The target was the putative uridine kinase C227.14 from Schizosaccharomyces pombe.

Target sequence: MALQVDAPDVSSYDELYNRAVELLKHQQRVLIGLAGGPGSGKSTLCAILAKAWNERFGSEIVKIIPMDGFHYSLEELDRFDNPEKARALRGAEWTFDADLFYSLVRLMKKITDRELYAPSFDHAIGDPVVDDICVEPKNRILIFEGNYLLLNKPPWSDACKLYDIKAYLPVEHSVARARVAHRHLVSGLCATEEEAIERTDRNDMINLTFVEKNMVTPDIVLQQLRLKTVKTSSL

Starting nanobody sequence: QWQLVESGGGLVQAGGSLRLSCTASGFTFSRYYMGWYRQTAGNEREWVAFITWGGKTTYADSVKGRFTISRDNAKNTVYLQMNSLKPEDTAVYYCAAIPYEGDYDYWGQGTPVTVSS

Nothing was measured in a lab: every structure and outcome here was a computed prediction.

The first trial changed I to V at position 98 and D to E at 103, both in CDR3 (numbering runs sequentially along each chain). The starting design had no reliable pose to show their contacts. Following these mutations, the complex showed improved predicted binding, and this design became the parent. V98 only grazed target S103 and L107, and E103 grazed target R106, too little to explain the gain.

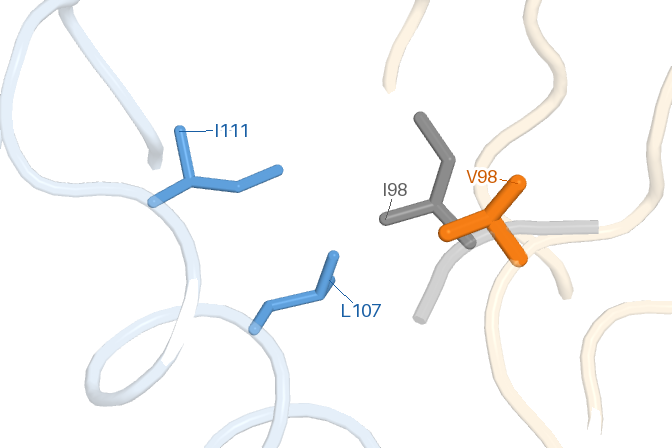
I to V at position 98, with the old side chain gray, the new one orange, and target L107 and I111 blue. Each close-up shows one of several predicted models, with close polar atoms joined by dashes; only those that persist from model to model count as bonds in the text.

The second trial changed P to Y at position 99, G to Y at 102 and D to Q at 105, all in CDR3. Only P99 had steady contacts, against target R106 and L107. The bottom line was poorer predicted binding, so the parent stayed. No dependable pose emerged; replacing proline and glycine may have disturbed the loop's shape.

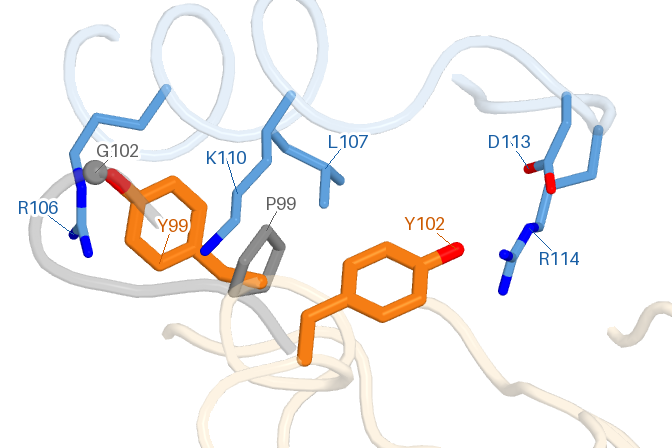
P to Y at position 99 and G to Y at 102, with the parent overlaid on the new pose, beside target R106, L107 and K110.

The third trial changed K to H at position 56 in CDR2, with E to M at 101 and Y to P at 104 in CDR3. K56 had rested on target Y117 and D131, E101 had brushed target R106, and Y104 had no steady partner. In summary, the change was predicted to be neutral and was dropped. H56 hydrogen-bonded to target Y117 and M101 met target K110 and I111, but losses elsewhere, including binder G54's backbone bond to target D131, perhaps offset this.

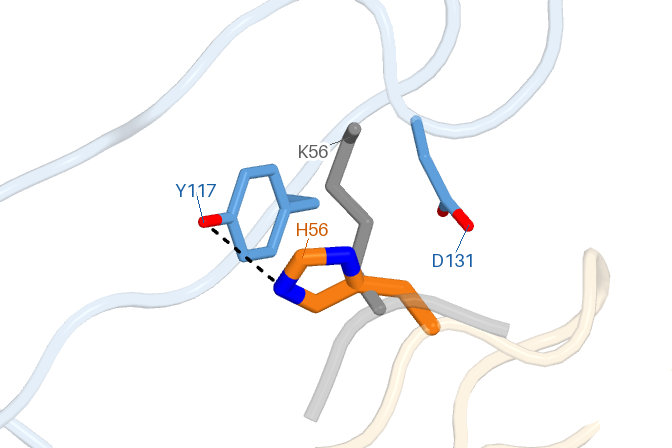
K to H at position 56, with target Y117 and D131.

The fourth trial changed S to R at position 30 in CDR1 and E to D at 103. S30 had lacked steady contacts, while E103 had grazed target R106. Following these mutations, predicted binding was essentially unchanged, and the parent remained. D103 lost that touch, and R30 formed a salt bridge with target E76, possibly worth little in competition with water.

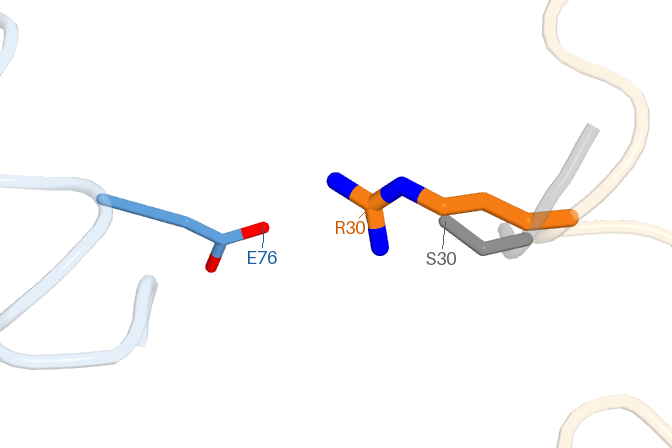
S to R at position 30, with target E76.

The fifth trial changed T to I at position 58 in CDR2, V to I at 98, E to P at 101 and E to D at 103. The old contacts were all faint: T58 with target R114 and E115, V98 with target S103 and L107, and both glutamates with target R106. The bottom line was greatly improved predicted binding, and a new parent. I58 lay against target E115 and Y117, I98 met target L107, and D103 brushed target Y102 and R106. Since positions 98 and 103 had simply reverted, the likelier causes were I58's added packing or loop stiffening by P101, which had no steady contact.

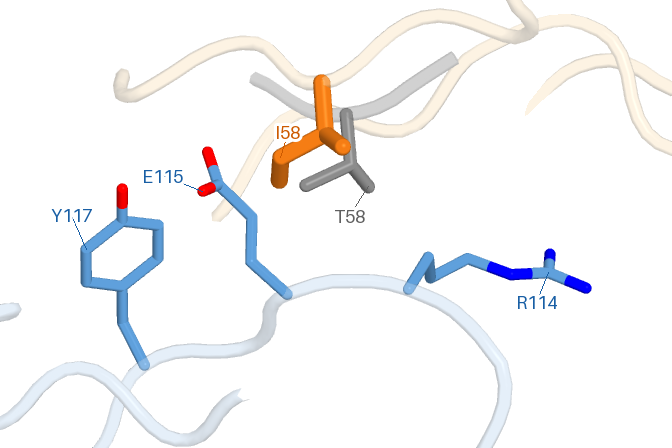
T to I at position 58, with target R114, E115 and Y117.

The sixth trial changed W to M at position 53 and K to W at 56, both in CDR2. W53 had covered target L100, L104 and V130, and K56 had lain along target Y117 and D131. The prediction amounted to a large setback, and the pair was discarded. With no trustworthy pose, lost hydrophobic coverage and crowding at 56 were only guesses at the cause.

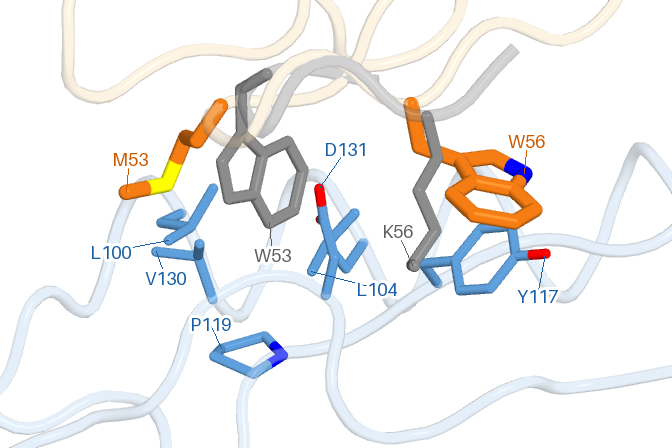
W to M at position 53 and K to W at 56, with target L100, L104, Y117 and D131.

The seventh trial changed Y to M at position 33 in CDR1 and F to E at 50 in CDR2. Y33 had pressed on target L107 and L116 and hydrogen-bonded to target Y117's backbone; F50 had covered target I111, R114 and L116. Following these mutations, predicted binding was severely impaired, so the parent stood. M33 merely skimmed its partners, while E50 kept only target R114, forming a salt bridge. A charge pair apparently could not replace aromatic rings on this largely hydrophobic patch.

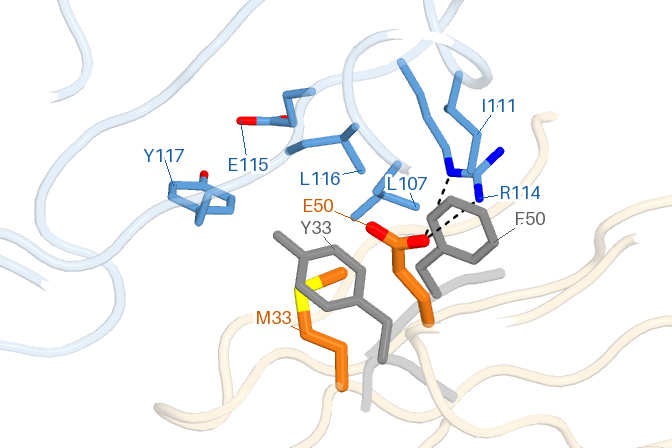
Y to M at position 33 and F to E at 50, with target L107, I111, R114 and L116.

The eighth trial changed F to W at position 50 and Y to E at 100 in CDR3. F50 had sat on target I111, R114 and L116, and Y100 had made a backbone hydrogen bond to target R106. The bottom line was poorer predicted binding, and no new parent. Both replacements kept those contacts, and E100 added a salt bridge to target K110. The contacts did not explain the loss, though tryptophan may have fitted less comfortably.

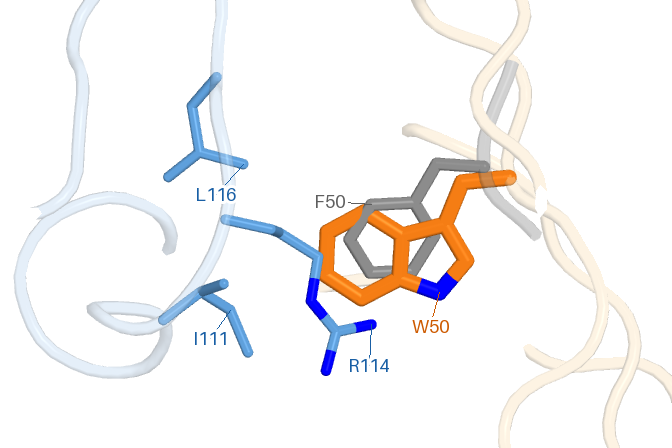
F to W at position 50, with target I111, R114 and L116.

The ninth trial changed Y to E at position 100 and Y to F at 104. Only Y100 had a steady contact, its backbone bond to target R106. In summary, this was a predicted improvement, and it became the parent. E100 kept that bond and formed salt bridges with target R106 and K110, while F104 had no steady partner. An acid between two basic residues was the likely benefit, although it was never tested alone.

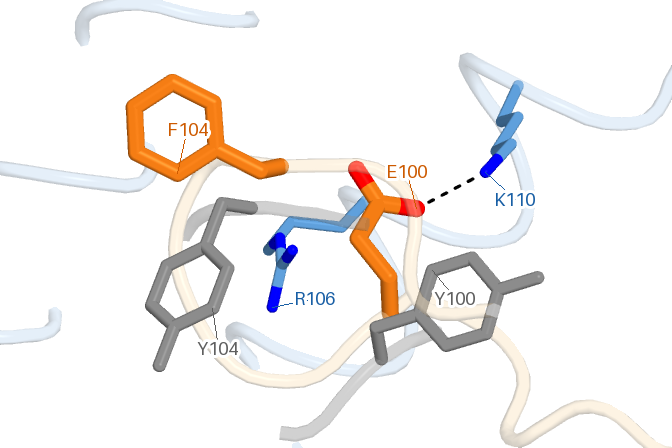
Y to E at position 100 and Y to F at 104, with target R106 and K110.

The tenth trial changed I to F at position 98 and F to Y at 104. Only I98 had engaged the target, at L107. Following these mutations, predicted binding was impaired, and neither was kept. F98 met target I111 instead, and Y104 stayed unengaged. The ring may have been too bulky where isoleucine and valine had fitted, though position 104 could have contributed.

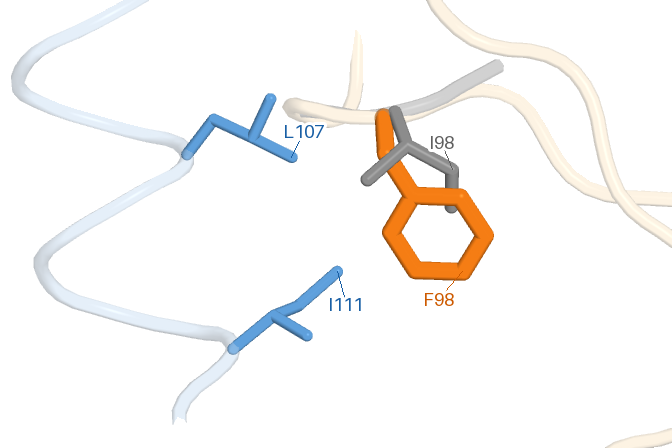
I to F at position 98, with target L107 and I111.

The eleventh trial changed T to K at position 52, W to F at 53, P to Y at 99 and E to V at 100. In CDR2, T52 had touched target Y117 and hydrogen-bonded to target D131, and W53 had covered target L100 and L104. P99 had rested on target S103 and R106, and E100 had bridged target R106 and K110. The bottom line was much poorer predicted binding, leaving the parent in place. The pose became uncertain, plausibly because several anchors changed together.

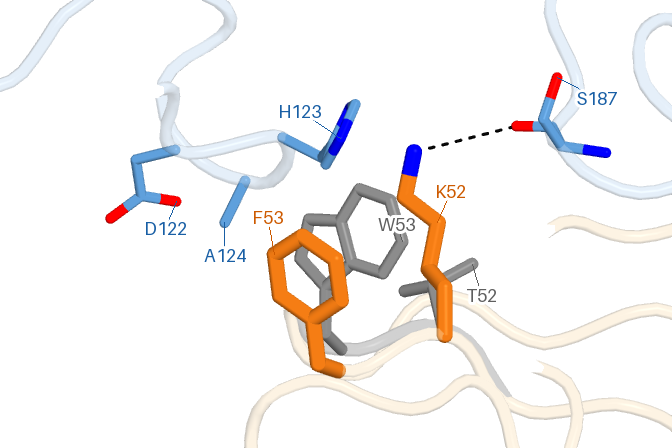
T to K at position 52 and W to F at 53, with the parent overlaid on the new pose, beside target D122, H123, A124 and S187.

The twelfth trial changed S to R at position 30 and Y to H at 106 in CDR3, neither previously in steady contact. The prediction came to a neutral change, which was not adopted. Neither new residue found a lasting partner, which probably explained the result.

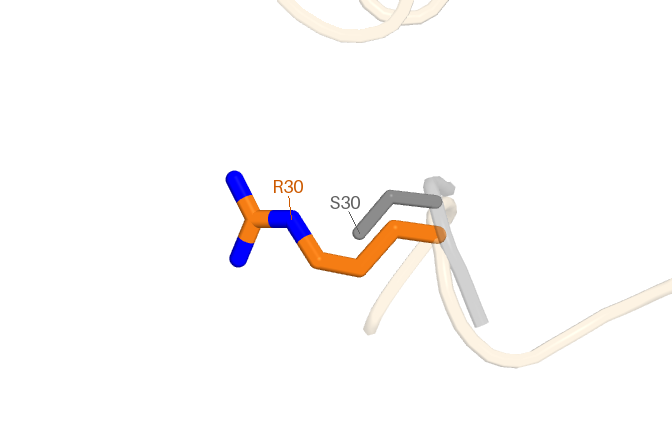
S to R at position 30, with no target residue near enough to draw.

The thirteenth trial changed Y to L at position 33, F to D at 50 and T to N at 52. The rings had covered target L107, I111, R114 and L116, and T52 had engaged target Y117 and D131. Following these mutations, predicted binding fell sharply, and the parent was retained. L33 kept only target L107, D50 formed a salt bridge with target R114, and N52 kept only the bond to target D131. Lost aromatic packing again seemed a likely cause.

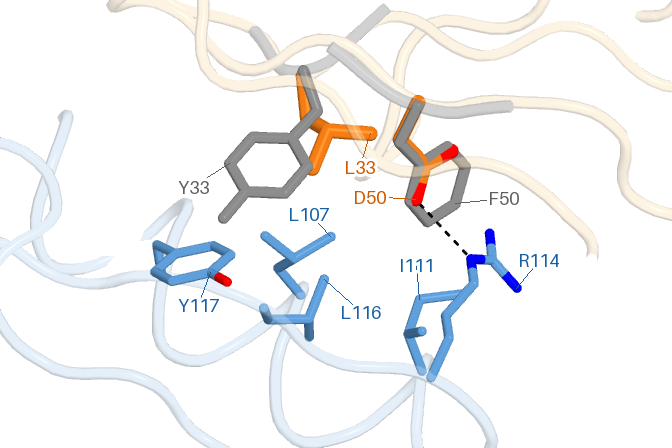
Y to L at position 33 and F to D at 50, with target L107, I111, R114, L116 and Y117.

The fourteenth trial changed S to R at position 30, W to F at 53, I to Q at 58 and Y to S at 106. W53 had covered target L100 and L104, I58 had met target E115 and Y117, and the others had no steady contacts. The bottom line was slightly improved predicted binding, and a new parent. R30 formed salt bridges with target E76 and D97, F53 kept both leucines, Q58 hydrogen-bonded to target E115's backbone, and S106 stayed unengaged. The new polar bonds may have narrowly outweighed lost packing.

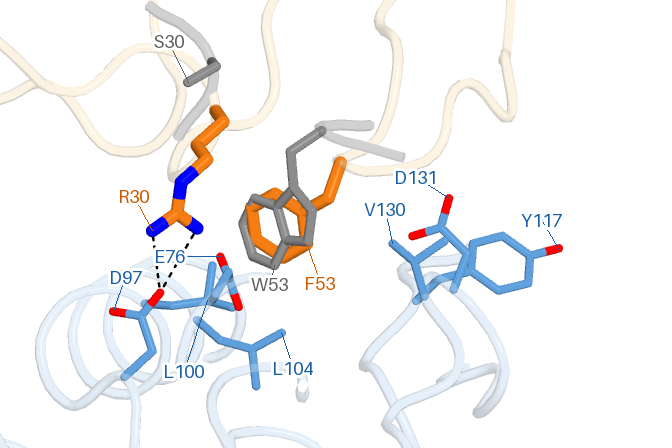
S to R at position 30 and W to F at 53, with target E76, D97, L100 and L104.

That design was the best overall, predicted to bind far better than the start, from which it differed by R30, F53, Q58, E100, P101, F104 and S106.

Final sequence: QWQLVESGGGLVQAGGSLRLSCTASGFTFRRYYMGWYRQTAGNEREWVAFITFGGKTQYADSVKGRFTISRDNAKNTVYLQMNSLKPEDTAVYYCAAIPEPGDFDSWGQGTPVTVSS

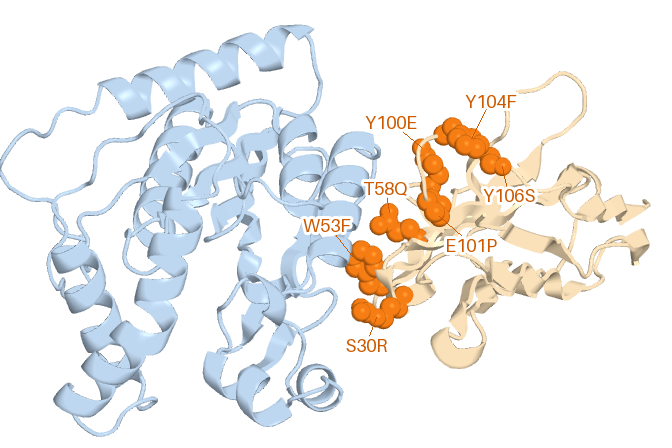
The final complex, with the target pale blue, the binder pale orange and side chains that differ from the start as orange spheres.

The predictions favored hydrophobic cover over target L100, L104, L107, I111 and L116, supplied by binder Y33, F50, an aromatic residue at 53, I98 and P99. Around it they favored complementary charges: binder E100 between target R106 and K110, and binder R31 beside target D97 and D99, with weaker evidence for binder R30. In CDR2, T52 and G54 hydrogen-bonded to target D131, K56 lay on target Y117, and isoleucine or glutamine at 58 engaged target E115. Judging from combined mutations, the predictions disfavored losing the ring at 33, acids or tryptophan at 50, and aromatic bulk at 98 or 99, even when a salt bridge came in exchange for packing at 50.